The target is the transcriptional regulatory protein Ros from Hyphomicrobiales: MSSLGFSAVEVSSEPPKPFVTIKKSLADDHITCLFCGKAYKSLRRHIGAHHGQTPEDYRALWKLPDDYPMVAKEYSKKRSEIAIASGLGT

The starting binder is an antibody Fv, numbered sequentially along each chain: VH: QVQLVQSGAEVKKPGASVKVSCKASGYTFKYNSIHWVRQAPGQGLEWMGWINIFSGSTNYTQMFQGRVTMTRDTSISTAYMEVSRLRSDDTAVYYCARSYFSKSEGEIQYVWGKGTTVTVSS VL: QSALTQPPSASGSPGQSVTISCTGTSSDIGDYDYVSWYQQHPGKAPKLMIYEVSDRASGVPDRFSGSKSGNTASLTVSGLQAEDEADYYCSSFTSNDVLVFGGGTKLTVL

Structure prediction before any mutation:
């Protein structure tokens, strides 16, 4: 009785479990989406397009640090250099 | 089953406001965003914006800034979209939609309401 | 402000293949893989067919395929059937965090 109700209620009433741990979500060349487990160079576009999330809302939902990156480390350096030249920040 | 049930058709005069509701069932409402898309008769789809249900934050297209308000009531799993200062060219079918990751399908799913017809005429 | 350009119409006979194009900018399509395709029959809500350029949504037959080259995404419908007659819209999530739709393509099955 309790195990049936417990398992069903907790899964349906709680936030989704992250697909991977926060540490495992960050790699040099990709970031893994905590919603769906797919890997992206730029997470911002994916979470906007498919999860309706701003970076701020994504960080708040998953209780991430305020500086949790939206672009993989390898691509963050390259995009920052391009953004400085064009006046676009990330 | 994930479903989005929208409120019924509305007829409004220019200058009035309309508020369309979108009730979600079959999933945990508070962790998804709801998109609003409209389609004028014989025309294409036009994205209006979204509301993040968890935070209440909104993202509106520039065309609708200042005229649209998107809200939600998590206690009844319902999102709302209100357009003020209606004009005849706001006549359209208004859809709510959401996306979610389906563990059973291993893929992103989009669910659309059936649409709410809003007619603005004098 | 970006717009996605689709041909207003396309046609083919049953069993043939038809390709519908969706052209934007590098910031809309070329640099990123967030193009989706929707099918809409008259009086119905749109139905997601393809997302992330080439991934089929659940229940969509493999005769629907998506691709991208440069700033142009394409939807190909092979083995054309009468039920494929519908309006088709591409969409993209742009660099300005805005979802945009193409103007739509009316596909006619002859």
């Amino acid at each position: 009785m309790s195990s049936l109700g417990f398992s069903a209620v907790e899964v349906s009433s709680e936030p989704p479990k992250p697909f991977v741990t926060i540490k495992k979500s960050l790699a040099d060349d990709h970031i893994t989406c905590l919603f769906c487990g797919k890997a992206y160079k730029s997470l911002r576009r994916h979470i906007g397009a498919h999860h309706g999330q701003t970076p701020e809302d994504y960080r708040a939902l998953w209780k991430l640090p305020d500086d949790y990156p939206m672009v993989a480390k390898e691509y963050s350096k390259k995009r920052s250099e391009i953004a400085i030249a064009s006046g676009l920040g990330t | 089953q994930v479903q989005l049930v929208q409120s019924g058709a509305e007829v409004k005069k220019p200058g009035a406001s309309v508020k369309v509701s979108c009730k979600a069932s079959g999933y945990t409402f508070k962790y998804n965003s709801i998109h609003w898309v409209r389609q004028a008769p014989g025309q294409g789809l036009e994205w209006m914006g979204w509301i993040n249900i968890f935070s209440g934050s909104t993202n509106y297209t520039q065309m609708f800034q200042g005229r649209v308000t998107m809200t939600r009531d998590t206690s009844i799993s319902t999102a709302y979209m209100e357009v003020s200062r209606l004009r005849s060219d706001d006549t359209a079918v208004y859809y709510c939609a959401r996306s979610y990751f389906s563990k059973s399908e291993g893929e992103i799913q989009y669910v659309w309401g059936k649409g709410t017809t809003v007619t603005v005429s004098s | 402000q970006s717009a996605l350009t689709q041909p207003p119409s396309a046609s083919g006979s049953p069993g043939q293949s038809v390709t519908i194009s969706c052209t934007g900018t590098s910031s809309d399509i070329g640099d990123y893989d967030y193009v989706s395709w929707y099918q809409q029959h008259p009086g119905k809500a749109p139905k997601l067919m393809i997302y992330e350029v080439s991934d089929r949504a659940s229940g969509v037959p493999d005769r629907f395929s998506g691709s991208k080259s440069g700033n142009t995404a394409s939807l190909t419908v092979s083995g054309l059937q009468a039920e494929d007659e519908a309006d088709y819209y591409c969409s993209s999530f742009t660099s300005n965090d805005v979802l945009v739709f193409g103007g739509g393509t009316k596909l006619t099955v002859l």

The site centers on the target's helix from Arg44 to His51, extending to Gly52 through Leu61 and to Ser12 through Phe19. All structures and outcomes here are a model's predictions, plausible but unmeasured. Each mutant is made from, and compared with, the best so far, called the working design.

What happens if light-chain Tyr32 changes to Asn? The substitution is predicted to be beneficial and enters the working design. Tyrosine lay against the target's Arg45, which asparagine only grazes. Light-chain Tyr34 gains a hydrogen bond to the target's His46 backbone, while two salt bridges to its Lys38 disappear, so contacts alone hardly explain the gain.

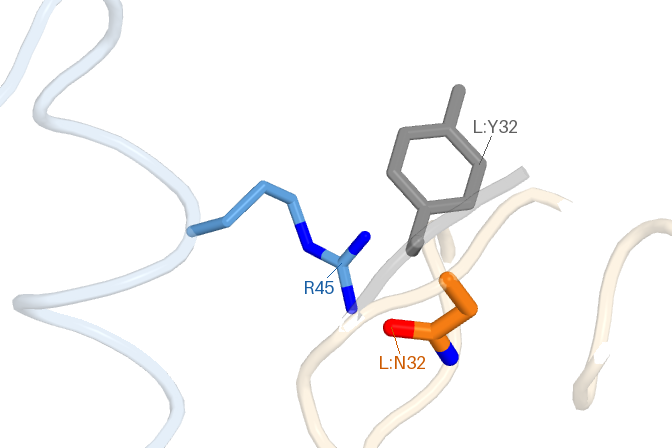
Light-chain Tyr32 to Asn beside target Arg45, with the old side chain (gray) overlaid on the new pose, the new one orange and the target blue. Only one of the repeated predictions is pictured each time, with dashes for its possible hydrogen bonds; some don't hold up in repeat predictions, and the text doesn't count them.

What about heavy-chain Ser33 to Lys, with light-chain Phe93 to Tyr and Asp97 to Tyr? This mutant is predicted to be strongly deleterious. The model cannot place it reliably. The original residues held the target's Gly52, helix and Arg44, respectively, and any of the substitutions could be responsible.

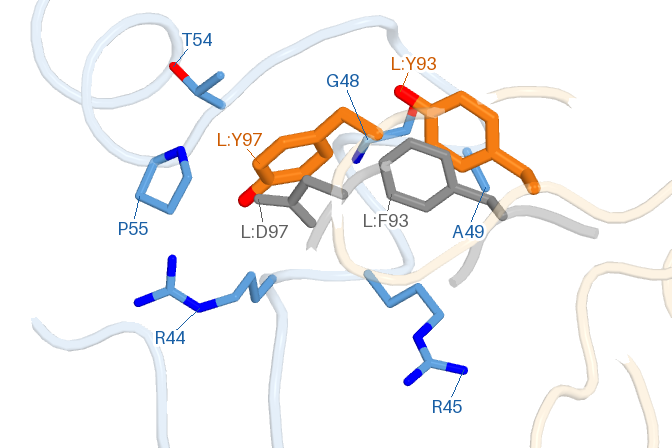
Light-chain Phe93 to Tyr and Asp97 to Tyr near target Arg44, Arg45, Gly48 and Ala49.

How do heavy-chain Gly106 to Leu and light-chain Tyr51 to Phe fare? They are predicted to be neutral and are left behind. Leucine reaches the target's Phe19, and phenylalanine rests on its His50 as tyrosine did, suggesting that the hydroxyl is dispensable.

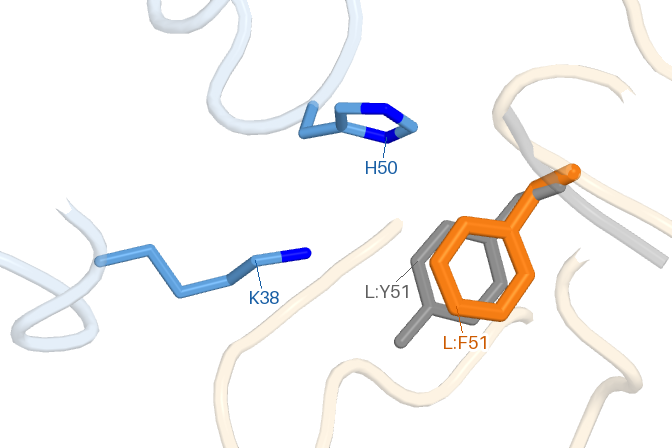
Light-chain Tyr51 to Phe with target Lys38 and His50.

Does pairing heavy-chain Phe101 to Tyr with light-chain Thr94 to Asn matter? The prediction is neutral, so neither stays. Either ring covers the target's Phe19 and Cys36, and position 94 bonds to its Arg45 through the backbone, which both residues share.

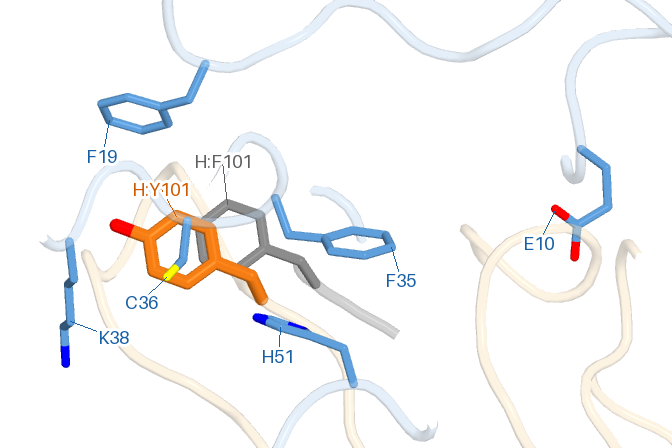
Heavy-chain Phe101 to Tyr near target Phe19 and Cys36.

What follows from heavy-chain Lys30 to Leu and Ser99 to Met, plus light-chain Asn32 to Asp? The set is predicted to be neutral and is dropped. Position 30 still has no lasting contact. Methionine trades a hydrogen bond to the target's His50 backbone for packing, while aspartate reaches its Tyr75 and Arg79. Gains and losses may cancel.

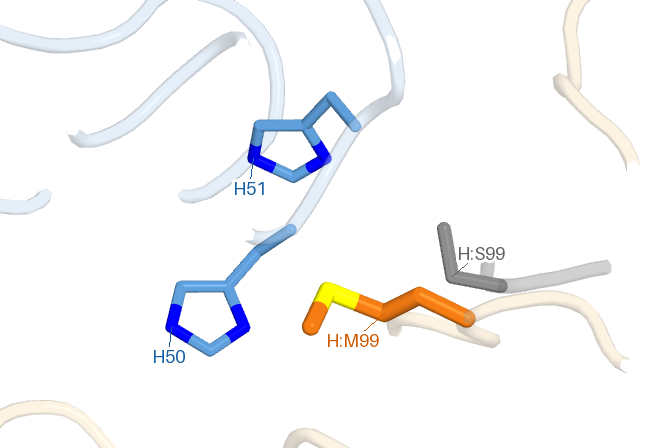
Heavy-chain Ser99 to Met beside target His50 and His51.

Suppose heavy-chain Trp50 changes to Leu, light-chain Tyr34 to Gln and light-chain Phe93 to Ile? The combination is predicted to be deleterious. Glutamine and isoleucine still touch the target's helix, but leucine scarcely reaches its Gly48 and Gly52, and light-chain Tyr51 and Glu52 release its His50. Removing three aromatic side chains probably loosens the fit.

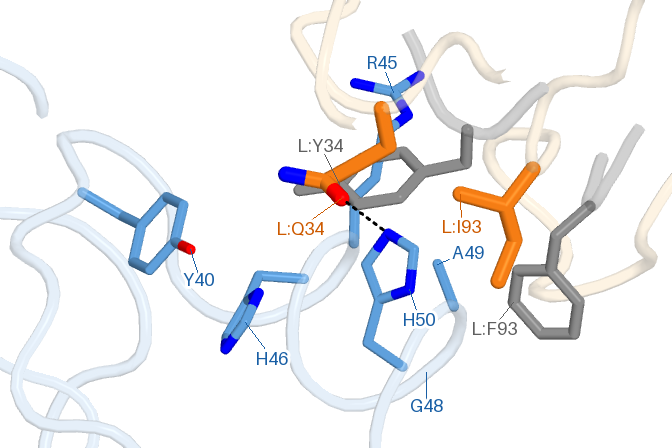
Light-chain Tyr34 to Gln and Phe93 to Ile along target Arg45, His46, Ala49 and His50.

What do heavy-chain Gly26 to Asp and Ser55 to Tyr do? Their predicted effect is deleterious. Position 26 stays clear of the target. Tyrosine adds packing and backbone hydrogen bonds at the target's Ala60 and Leu61 but gives up serine's bond to its Asp57, a charged group that may need a polar partner.

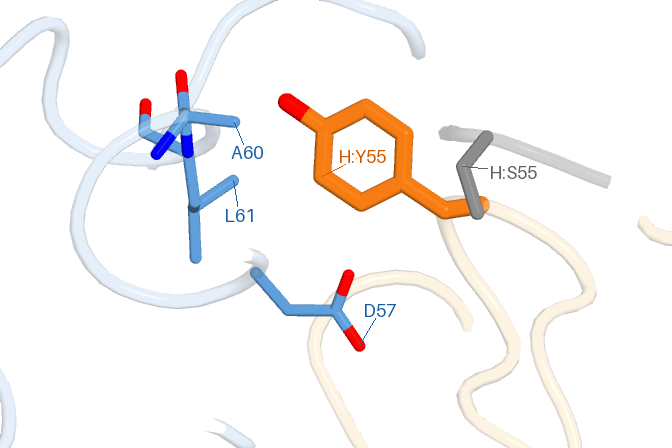
Heavy-chain Ser55 to Tyr with target Asp57, Ala60 and Leu61.

And heavy-chain Ser55 to Arg with Ser99 to Gln? This pair is predicted to be beneficial, and both join the working design. As the pose shifts, arginine replaces the hydrogen bond to the target's Asp57 with a salt bridge. Serine 99 bonded only to the target's His50 backbone, whereas the longer glutamine also reaches those of Ala49 and Gly52. It probably suits the carbonyls left exposed where a helix ends, though the credit cannot be divided.

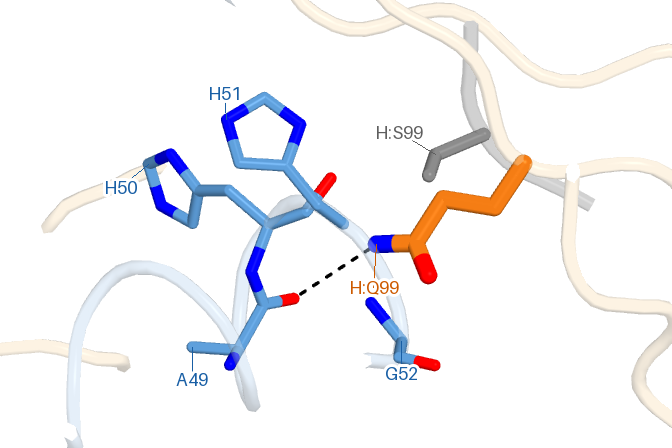
Heavy-chain Ser99 to Gln with target Ala49, His50, His51 and Gly52.

Where do heavy-chain Tyr31 to Leu and light-chain Phe93 to Gln lead? The result is predicted to be strongly deleterious. Tyrosine spanned the target's Pro15, Pro16 and Leu61, but leucine keeps only Pro16. Glutamine bonds to the target's Ala49 backbone while losing Arg45 and Gly48. The binder moves, plausibly because two broad packing surfaces have shrunk.

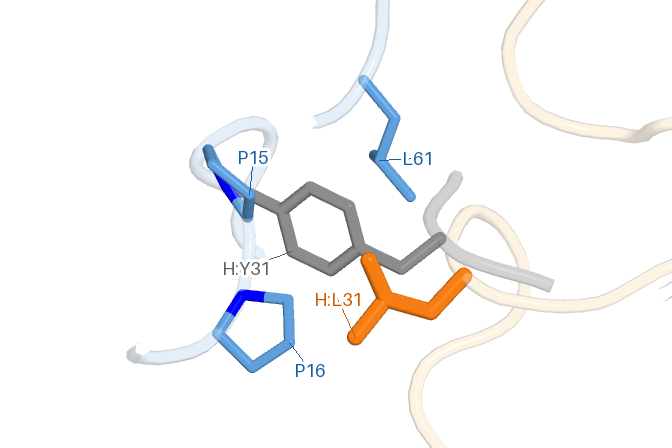
Heavy-chain Tyr31 to Leu near target Pro15, Pro16 and Leu61.

What of heavy-chain Ile108 to Tyr, with light-chain Glu52 to Arg and Asp97 to Phe? The mutant is predicted to be neutral and is not kept. Tyrosine extends from the target's His50 to Cys36 and His51, while arginine loses glutamate's bond to His50. Phenylalanine exchanges salt bridges with the target's Arg44 and Arg45 for packing on Arg44, Gly48 and Thr54, perhaps an even trade in the shifted pose.

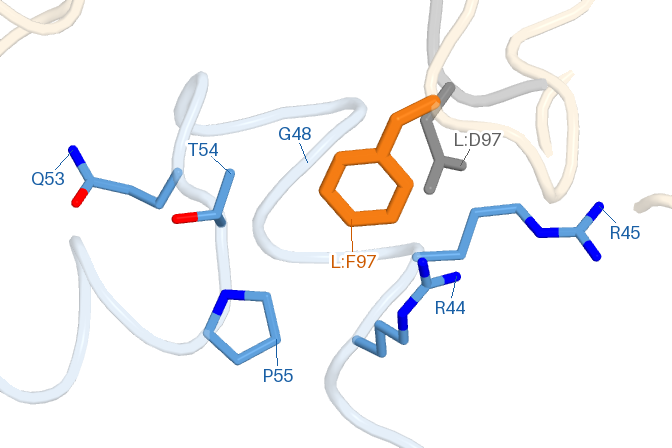
Light-chain Asp97 to Phe near target Arg44, Arg45, Gly48 and Thr54.

How does the binder take heavy-chain Trp50 to His and Phe54 to Leu, plus light-chain Thr94 to His? Together they are predicted to be deleterious. Leucine preserves packing on the target's Ala60 and Leu61, but position 94 loses its bond to Arg45. Of the target's Gly48, Gly52 and Gln53, histidine 50 covers only Gly52. Glycines leave a flat surface that may favor tryptophan's wide ring.

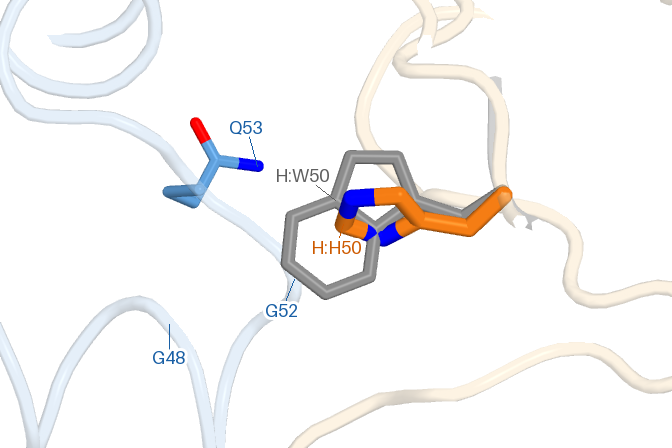
Heavy-chain Trp50 to His over target Gly48, Gly52 and Gln53.

What if heavy-chain Asn52 changes to Leu and Gln99 to Tyr, and light-chain Thr94 to Gly? A strongly deleterious effect is predicted. Leucine packs more widely but loses the hydrogen bond to the target's Gln53. Tyrosine forfeits glutamine's bonds to the target backbone, and light-chain positions 93, 94 and 97 lose their bonds to its Arg45 as the pose changes.

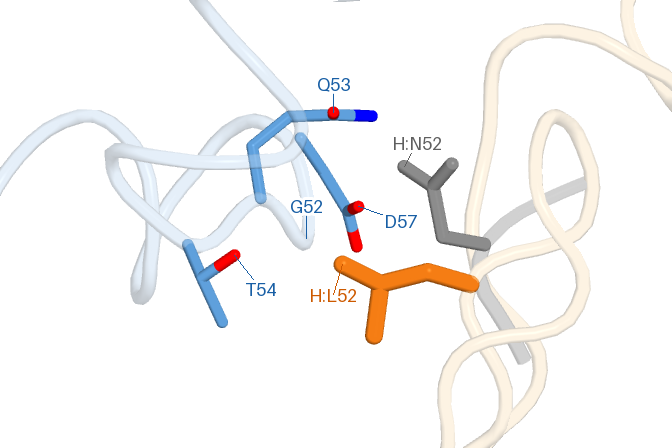
Heavy-chain Asn52 to Leu with target Gly52, Gln53, Thr54 and Asp57.

What does heavy-chain Asn52 to Ile do alone? It is predicted to be neutral, and asparagine stays. Packing on the target's Gly52, Gln53 and Asp57 apparently compensates for the lost bond to Gln53. The previous mutant therefore probably suffered at heavy-chain 99 or light-chain 94, although leucine and isoleucine differ in shape.

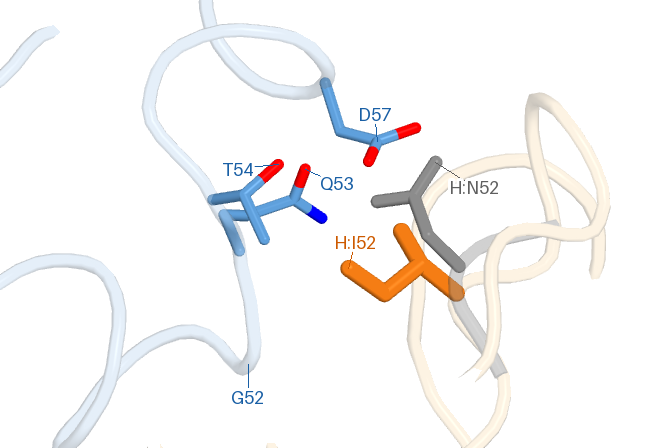
Heavy-chain Asn52 to Ile with target Gly52, Gln53, Thr54 and Asp57.

And light-chain Phe93 to Glu by itself? This substitution is predicted to be strongly deleterious. Phenylalanine covered the target's Arg45, Gly48 and Ala49, whereas glutamate yields no dependable pose. Despite the nearby arginine, this largely nonpolar patch seems to reject a buried negative charge.

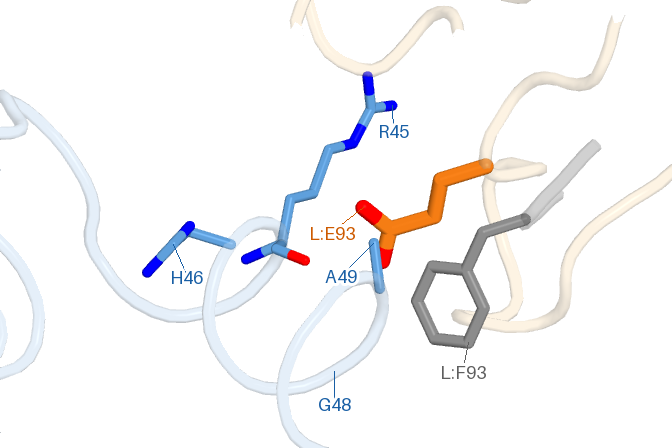
Light-chain Phe93 to Glu beside target Arg45, His46, Gly48 and Ala49.

How about heavy-chain Gly26 to Ser with light-chain Tyr34 to Phe? The pair is predicted to be deleterious. Position 26 only brushes the target before and after. Phenylalanine keeps tyrosine's packing, yet the pose shifts and light-chain positions 93, 94 and 97 lose their bonds to the target's Arg45. Which substitution causes this is unclear.

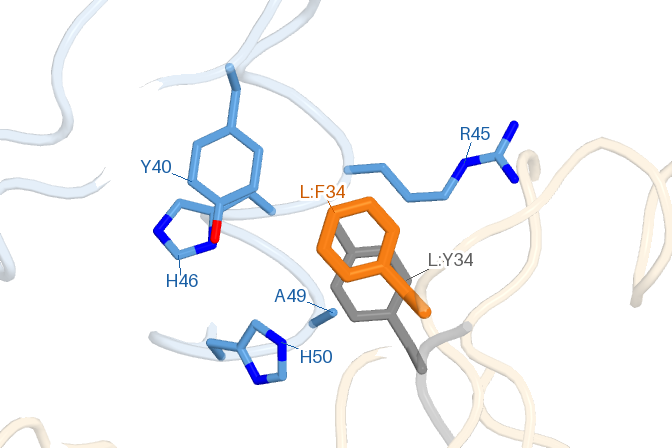
Light-chain Tyr34 to Phe with target Tyr40, Arg45, His46, Ala49 and His50.

Does heavy-chain Phe54 to Tyr make a difference? It is predicted to be neutral, so phenylalanine remains. Both rings lie on the target's Ala60 and Leu61, and the hydroxyl finds no partner.

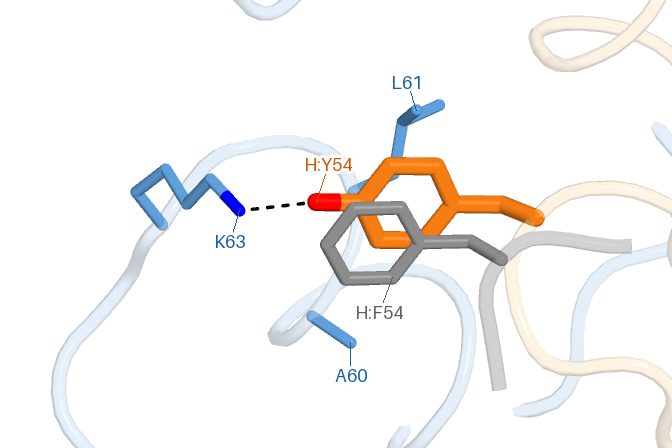
Heavy-chain Phe54 to Tyr near target Ala60, Leu61 and Lys63.

What comes of light-chain Tyr34 to Thr? The predicted effect is neutral, and tyrosine is retained. Threonine keeps the target's Arg45 and Ala49 but loses His46 and His50, while the binder rearranges around Arg45. Neither ring nor size seems essential here.

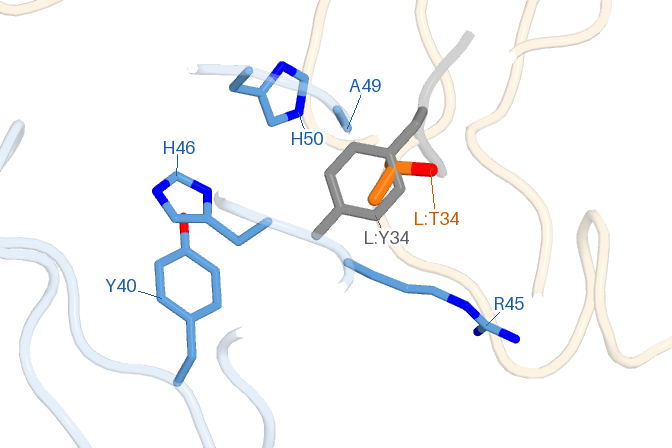
Light-chain Tyr34 to Thr with target Arg45, His46, Ala49 and His50.

What happens with heavy-chain Lys103 to Arg and Ile108 to Leu, plus light-chain Phe93 to Trp? The mutant is predicted to be beneficial and becomes the working design. Lysine bonded to the target's Lys17 backbone, while arginine, with more hydrogen-bond donors, also reaches the backbones of Leu34 and Phe35 and lies against Phe19. Leucine maintains packing on the target's His50, and tryptophan on its Gly48 and Ala49. Arginine is a plausible source of the gain but is not tested alone.

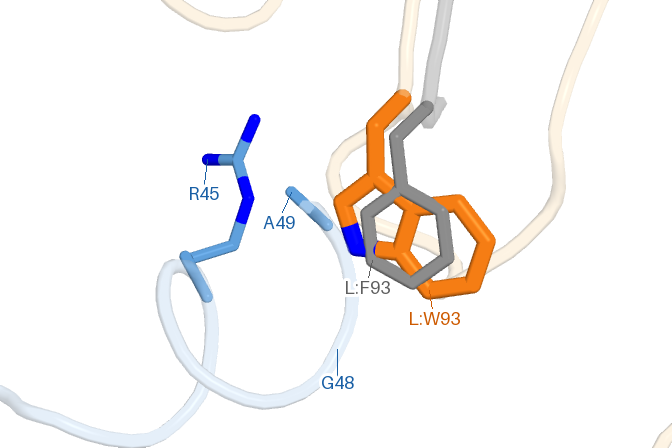
Light-chain Phe93 to Trp over target Arg45, Gly48 and Ala49.

This is the best design overall, predicted to be far better than the start, with a confidently modelled interface. It carries heavy-chain Arg55, Gln99, Arg103 and Leu108, and light-chain Asn32 and Trp93: VH: QVQLVQSGAEVKKPGASVKVSCKASGYTFKYNSIHWVRQAPGQGLEWMGWINIFRGSTNYTQMFQGRVTMTRDTSISTAYMEVSRLRSDDTAVYYCARQYFSRSEGELQYVWGKGTTVTVSS VL: QSALTQPPSASGSPGQSVTISCTGTSSDIGDNDYVSWYQQHPGKAPKLMIYEVSDRASGVPDRFSGSKSGNTASLTVSGLQAEDEADYYCSSWTSNDVLVFGGGTKLTVL

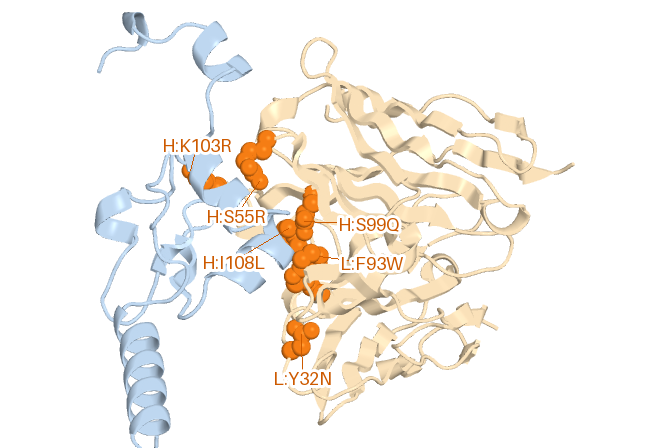
The final complex, with the target pale blue, the binder pale orange and substituted side chains as orange spheres.

For this target, the predictions favor broad aromatic side chains over its flat patches: light-chain Phe or Trp93 on Gly48 and Ala49, heavy-chain Trp50 on Gly48 and Gly52, and heavy-chain Tyr31 on Pro15, Pro16 and Leu61. They also favor long hydrogen-bond donors, with heavy-chain Gln99 at the helix end, Arg103 against the target's loop backbones and Arg55 opposite its Asp57. Small, polar Asn is preferred to Tyr at light-chain 32, while heavy-chain 52 and 54 and light-chain 34 tolerate some variation.

The clearest thing to avoid is glutamate at light-chain 93. With less certainty, because the substitutions came in groups, the predictions also disfavor shrinking heavy-chain Tyr31 or Trp50, placing tyrosine at heavy-chain 55 or 99, and replacing heavy-chain Gly26.